Engineer: How does a nanobody grip a surface that mixes greasy helical side chains, acidic groups and the polar backbone of a strand? That is the problem posed by this HicB family protein from Coriobacteriia.

The target is: MSKYTAKVQKADGWWVIEVPEIGYCTQARNYSELNTMTRDLIKITTDDEDIDVAYEYDLPSEVAEAVELKRQAAELEARAMRTQGIAAKKLHDMGVSLRDIGALLGISHQRAHQLVKAR

The starting nanobody is: QVQLQESGGGLVQPGGSLRLSCAASGSSFRLSNMGWYRQVPGKERELVATITFAGRTDFADSARGRFTISRGNAKNTVYLQMNNLKPEDTAVYYCWSFYAGRRLTETWGQGTQVTVSS

Modelled complex:
Amino acid sequence: MSKYTAKVQKADGWWVIEVPEIGYCTQARNYSELNTMTRDLIKITTDDEDIDVAYEYDLPSEVAEAVELKRQAAELEARAMRTQGIAAKKLHDMGVSLRDIGALLGISHQRAHQLVKAR
Amino acid sequence: QVQLQESGGGLVQPGGSLRLSCAASGSSFRLSNMGWYRQVPGKERELVATITFAGRTDFADSARGRFTISRGNAKNTVYLQMNNLKPEDTAVYYCWSFYAGRRLTETWGQGTQVTVSS
Repeated sequence: MSKYTAKVQKADGWWVIEVPEIGYCTQARNYSELNTMTRDLIKITTDDEDIDVAYEYDLPSEVAEAVELKRQAAELEARAMRTQGIAAKKLHDMGVSLRDIGALLGISHQRAHQLVKAR
Repeated sequence: QVQLQESGGGLVQPGGSLRLSCAASGSSFRLSNMGWYRQVPGKERELVATITFAGRTDFADSARGRFTISRGNAKNTVYLQMNNLKPEDTAVYYCWSFYAGRRLTETWGQGTQVTVSS
């Protein structure tokens, strides 16, 4: 997994993103677009899709910490959901009941059923 | 540096359609975010639609569902297809470019008049 740095600042009505490792910049109109724009820039310039981006915000330290912690929590939750789905399907292929899958993964029987059925 | 030339404006009846084109020349079009703004005399320019270098689009509420934006990277051109035009769409339409590469450069076209009138 290749590591990149996104240096982020607010300037002239835009969110400005610098990625020093590739020597390119881009911008986003909205904060919510930062991750998408950063990843798009790295993909088009490097053709690398297995990337890890660390964000550095030119904002007050309290704001920067809050924003980064929230972003990291969202990424971890997404990874947990993908991993949990894989685990549920694997346990089901081993013949483990939906009830026992739920107990083992710490989710409801109904949620285990959804994960096993999802494509 | 990107240089922008708009075309396709004109007079059209309500309910009609126009297709605006913006030809980009000079610097790298591939890494440019592009878009269209419009301005009515006495008011500030307002966003109409944008398209990123990766092809992601966004629209102002007034344009959503009626306008389409696309880019032809082979011709370094951005298109705004405007359907179901209304008198309130009358404005000067400006092509806009924001270069997303080694430096950030904002560029505006000179504008093209769109008039929607019976």

Analyst: Every structure and binding outcome here comes from computation, not experiment. Numbering is sequential along each chain, not an antibody scheme. Initially, the binder's CDR1 lies against target Y24 and I44, CDR2 covers the helical stretch from T36 to I44, and CDR3 meets the target's strands.

Engineer: How would a candidate carrying L31S+A54T fare against the reference, our best design so far?

Analyst: Likely far worse. Binder L31 in CDR1 rests against target Y24 and I44, and binder A54 in CDR2 against target D40. The candidate has no reliable bound arrangement. Serine may give up hydrophobic contact, or threonine may crowd the helix; their effects cannot be separated.

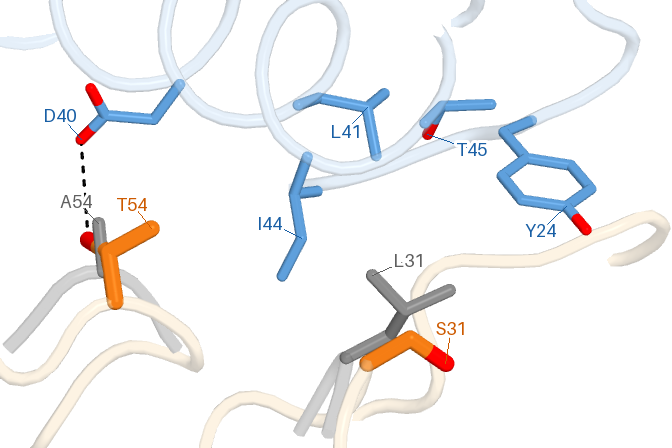
L31S+A54T near target Y24, D40, L41, I44 and T45, with old side chains gray, new ones orange and target residues blue. Throughout, dashed lines are the polar contacts of just the one model drawn; only those that persist from model to model count as bonds in the text.

Engineer: Is complex formation favoured or disfavoured by F53V+R102S?

Analyst: Disfavoured, by prediction. Binder F53 in CDR2 nestles among target M37, D40, L41 and I44, while binder R102 in CDR3 leans on target Y24. The new contacts are uncertain, but valine is plausibly too small to replace the ring.

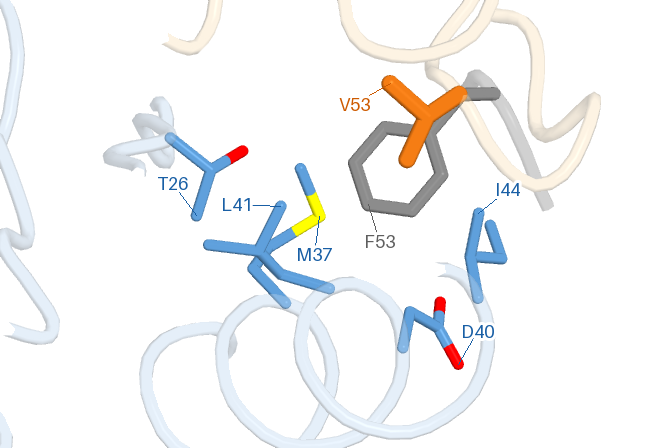
F53V beside target T26, M37, D40, L41 and I44.

Engineer: Would dropping T52V+F98A from the panel mean missing a better binder?

Analyst: No, predicted binding is about the same, so the reference stays. Binder position 52 still meets target M37, and 98 still meets target Q27. Contacts appear elsewhere, including a hydrogen bond from binder N33 to the target's Q27 backbone. Neither the hydroxyl nor the ring seems essential, though opposing effects could cancel.

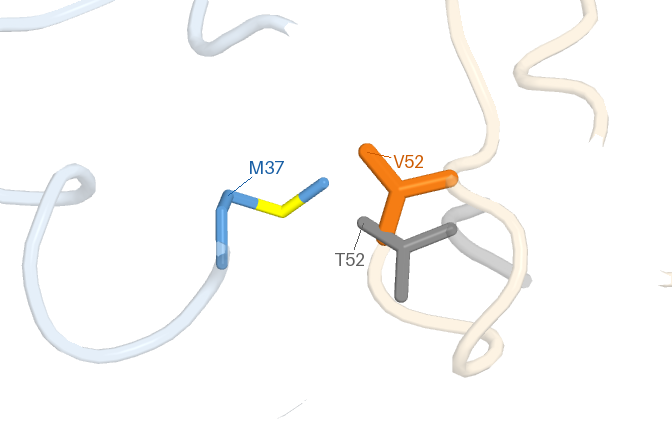
T52V beside target M37.

Engineer: Were the binder to carry F53K+G101S, how would it fare?

Analyst: Likely far worse than the reference, with no dependable placement. Lysine brings charge to the largely hydrophobic helical patch, which probably costs binding. In CDR3, G101 makes a backbone hydrogen bond with target C25, which serine might also disturb.

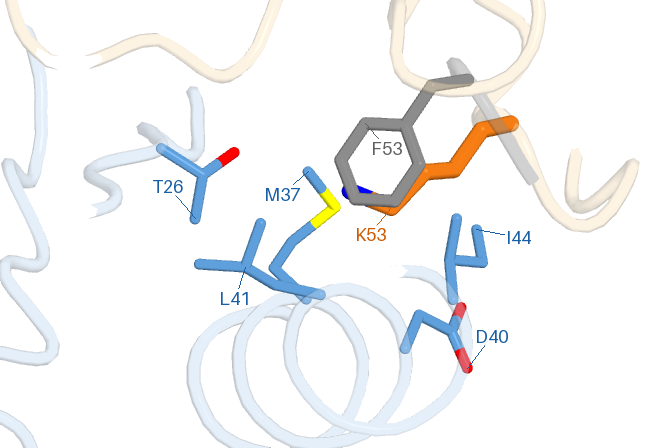
F53K beside target M37, D40, L41 and I44.

Engineer: Does R56S favour or disfavour the complex?

Analyst: It is predicted to disfavour it. Binder R56 in CDR2 lies along target T36 and forms a salt bridge with target D40. No clear binding geometry emerges with serine, presumably because it lacks both the reach and the charge.

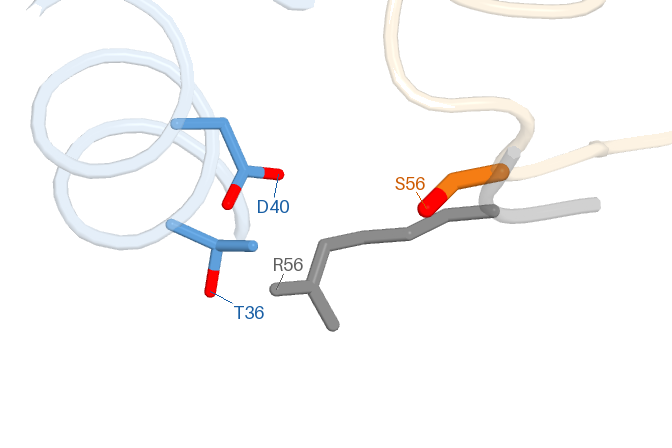
R56S beside target T36 and D40.

Engineer: If I drop R56S+R102P, do I miss a better binder?

Analyst: No, expected binding declines, and the placement is unresolved. The salt-bridging arginine goes again, along with the one touching target Y24. Since R56S already loses alone, proline cannot be singled out.

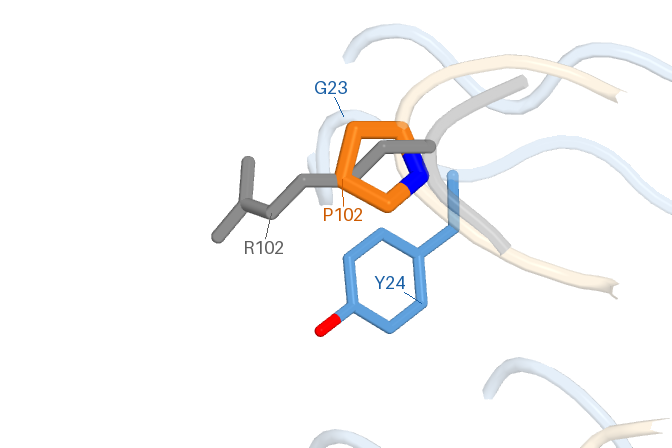
R102P beside target G23 and Y24.

Engineer: How would R56H+G101Y compare with the reference?

Analyst: Likely worse, with no trustworthy new contacts. Histidine is shorter than arginine and mostly neutral, so probably a poor partner for target D40. Tyrosine may also strain the loop where it bonds to target C25.

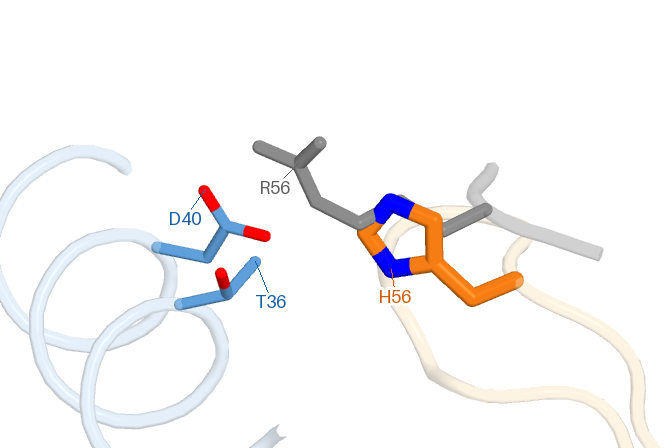
R56H beside target T36 and D40.

Engineer: Is association favoured by R30T+L104F?

Analyst: It is computed to be disfavoured. Binder R30 in CDR1 touches target I44 and hydrogen-bonds to its backbone; binder L104 in CDR3 covers target V16, C25 and T26. Threonine may fall short or phenylalanine may fit badly, but the modelled complex is too uncertain to say.

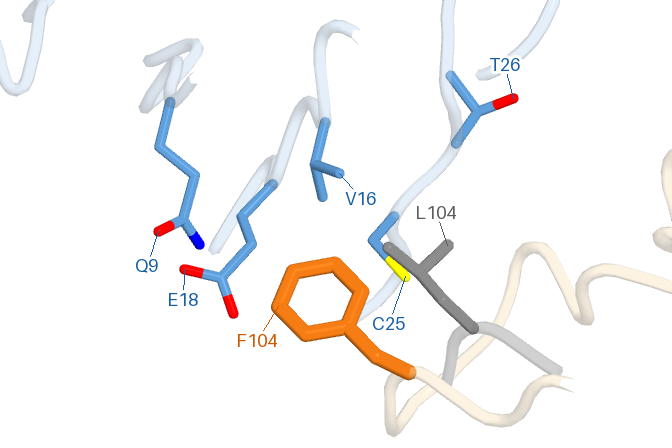
L104F beside target Q9, V16, E18, C25 and T26.

Engineer: Would leaving out W96L mean missing a better binder?

Analyst: Yes, it is predicted to bind better and becomes the reference. At the base of CDR3, W96 presses against target W14, which leucine only grazes. Binder N33 gains hydrogen bonds to target T26 and the Q27 backbone, and binder F98 reaches target W14. Binder Y37 loses its bond to target R29, and binder R102 its contact with target Y24. Removing bulk may let neighbours settle against the strands.

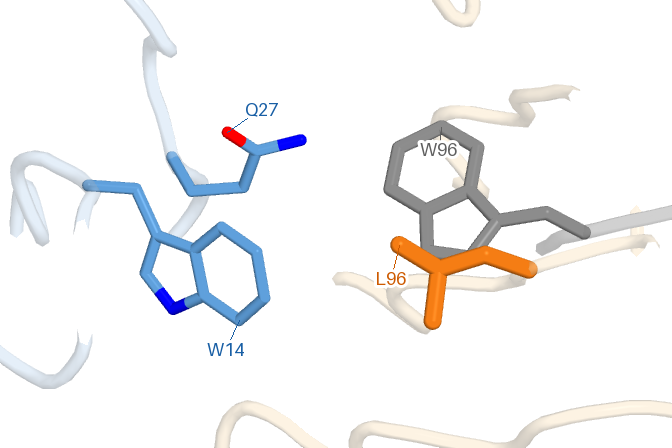
W96L beside target W14 and Q27.

Engineer: How would F98I+R102K fare on that background?

Analyst: Likely better than the reference, so both substitutions carry forward. Isoleucine keeps the ring's contacts with target W14 and Q27, while lysine, like arginine, only skims target G23 and C25. Binder N33 loses its bond to the target's Q27 backbone, and binder L47 its contact with target R29. The contacts do not explain the gain.

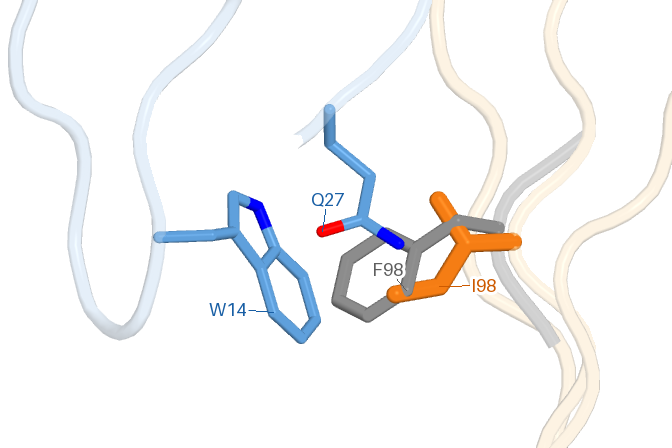
F98I beside target W14 and Q27.

Engineer: Is complex formation favoured or disfavoured by F53Y+E106D?

Analyst: Disfavoured in the model. Tyrosine adds hydrogen bonds to target T26 and the M37 backbone but loses target I44. In CDR3, E106 touches target W14, whereas the shorter aspartate has no stable partner. Either could matter; burying a hydroxyl can cost more than its bonds repay.

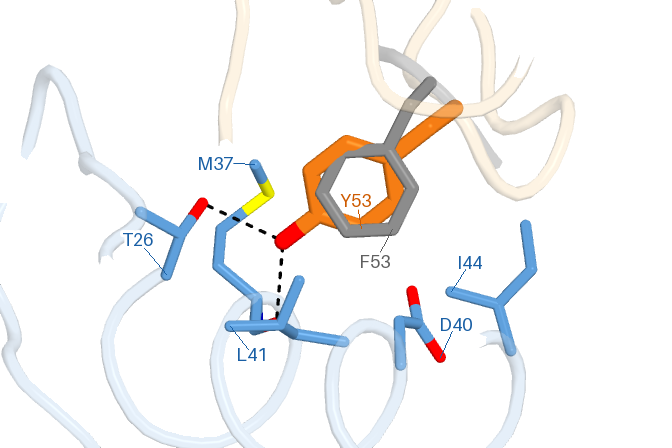
F53Y beside target T26, M37, D40, L41 and I44.

Engineer: Suppose I drop G101N. Am I missing a better binder?

Analyst: No, predicted binding declines. Glycine's backbone bond with target C25 disappears, and asparagine merely brushes that strand. Binder N33 gains contact with target Q27, while binder E106 leaves target W14. The loop may need a conformation that glycine adopts most easily.

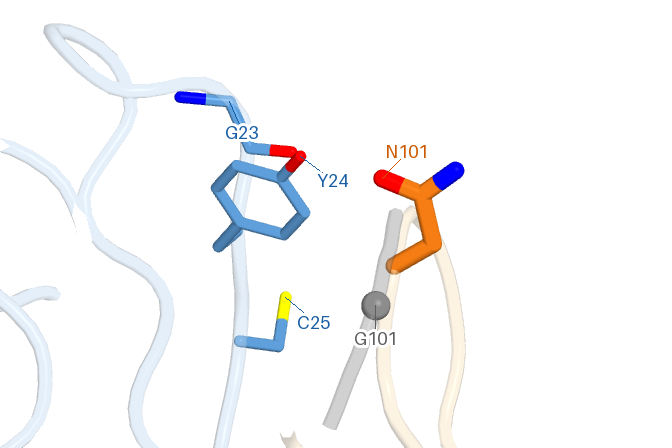
G101N beside target G23, Y24 and C25.

Engineer: Were the binder to carry F53Y+R56P, how would it compare?

Analyst: Likely far worse than the reference. Tyrosine makes the same new bonds, this time keeping target I44. Proline gives up target T36 and the D40 salt bridge, scarcely reaching target E33, and binder R30 loses its bond to target I44. That fits a need for arginine at 56, though tyrosine may contribute.

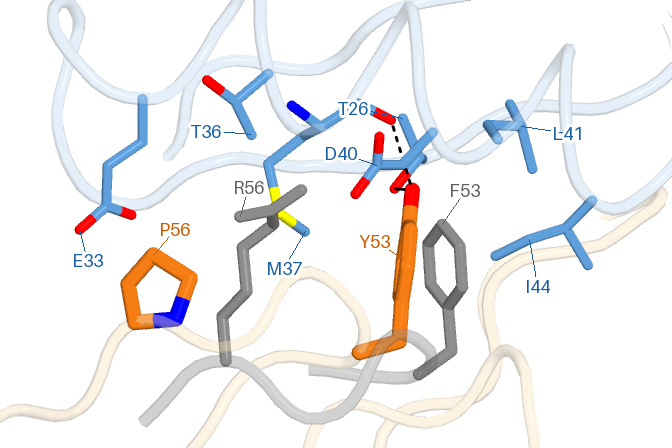
F53Y+R56P near target T26, E33, T36, M37, D40, L41 and I44.

Engineer: Does N33K+A54G favour or disfavour binding?

Analyst: It strongly disfavours it, by prediction, leaving no credible bound structure. In the reference, binder N33 in CDR1 bonds to target T26, and binder A54 touches target D40. Lysine may be too long for that space, and glycine may loosen CDR2.

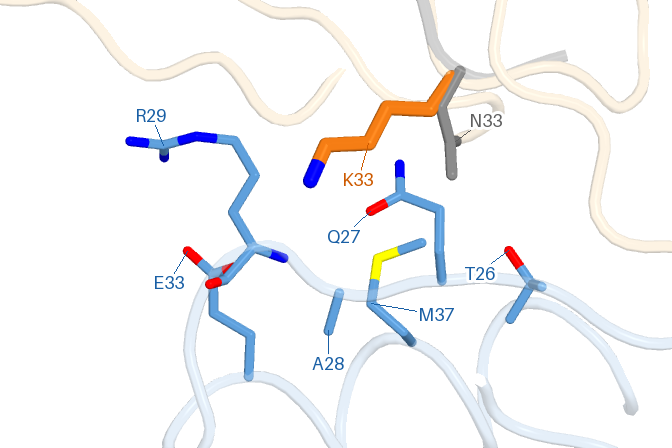
N33K, laid onto the earlier design's pose, near target T26, Q27, R29, E33 and M37.

Engineer: Would omitting D58E+L104M cost me a better binder?

Analyst: No, binding is expected to weaken. At position 58 in CDR2, either acid pairs with target R29 while sitting near the like-charged target E33. Methionine keeps target V16, C25 and Q27 but loses T26, so leucine's branched shape may fit better, although the pair leaves that unproven.

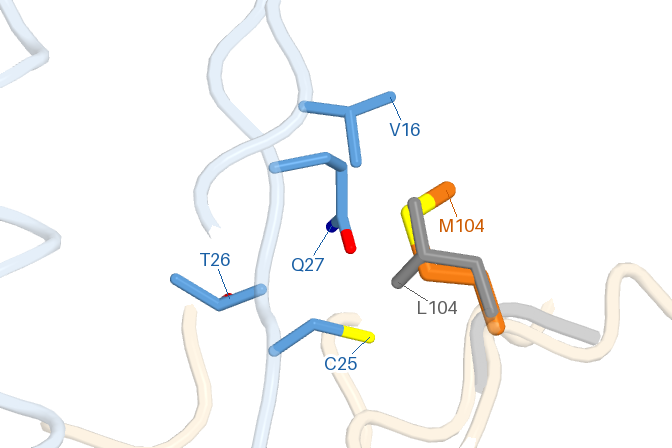
L104M beside target V16, C25, T26 and Q27.

Engineer: How would Y99D+A100G fare?

Analyst: Likely better, and it becomes the reference. Neither residue at CDR3 position 99 holds a lasting target contact. At 100, alanine's contact with target T26 gives way to a backbone hydrogen bond between glycine and target C25. Flexibility may help the loop pair with the strand, but neither substitution is tested alone.

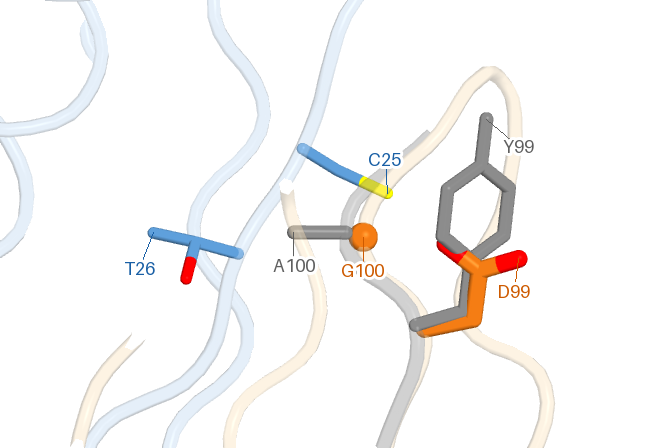
Y99D+A100G near target C25 and T26.

Engineer: Which design comes out best overall?

Analyst: The one carrying W96L+F98I+Y99D+A100G+R102K. It is predicted to bind far better than the start, with moderate confidence in its interface.

Its sequence is: QVQLQESGGGLVQPGGSLRLSCAASGSSFRLSNMGWYRQVPGKERELVATITFAGRTDFADSARGRFTISRGNAKNTVYLQMNNLKPEDTAVYYCLSIDGGKRLTETWGQGTQVTVSS

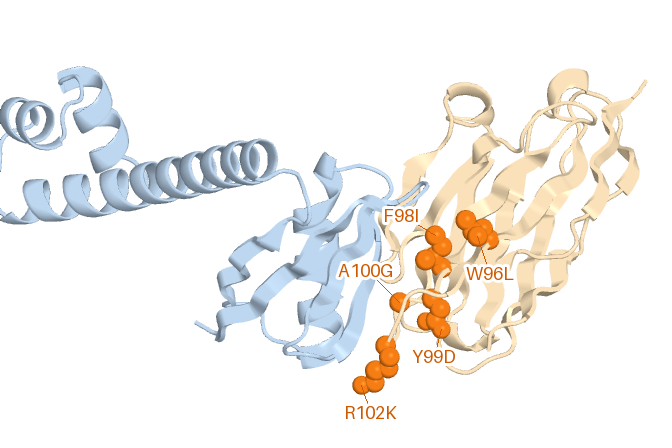
The final complex, with the target pale blue, the binder pale orange and side chains that differ from the start as orange spheres.

Engineer: So what does this target want from a binder?

Analyst: On the helix, the predictions favour phenylalanine at binder position 53 against target M37, L41 and I44, and arginine at 56 to pair with target D40. Binder R30, L31, T52 and A54 surround them, while binder D58 pairs with target R29.

On the strands, they favour glycines at binder positions 100 and 101 for backbone bonding to target C25, and asparagine at 33 to bond with target T26. Branched hydrophobic residues at 98 and 104 cover target W14 and V16, with leucine preferred to tryptophan at 96.

The clearest things to avoid are serine at binder position 56 and asparagine at 101, each predicted to lose alone. Small, charged or hydroxyl-bearing replacements for binder F53, and phenylalanine or methionine at 104, also look unfavourable, though that evidence comes only from paired substitutions.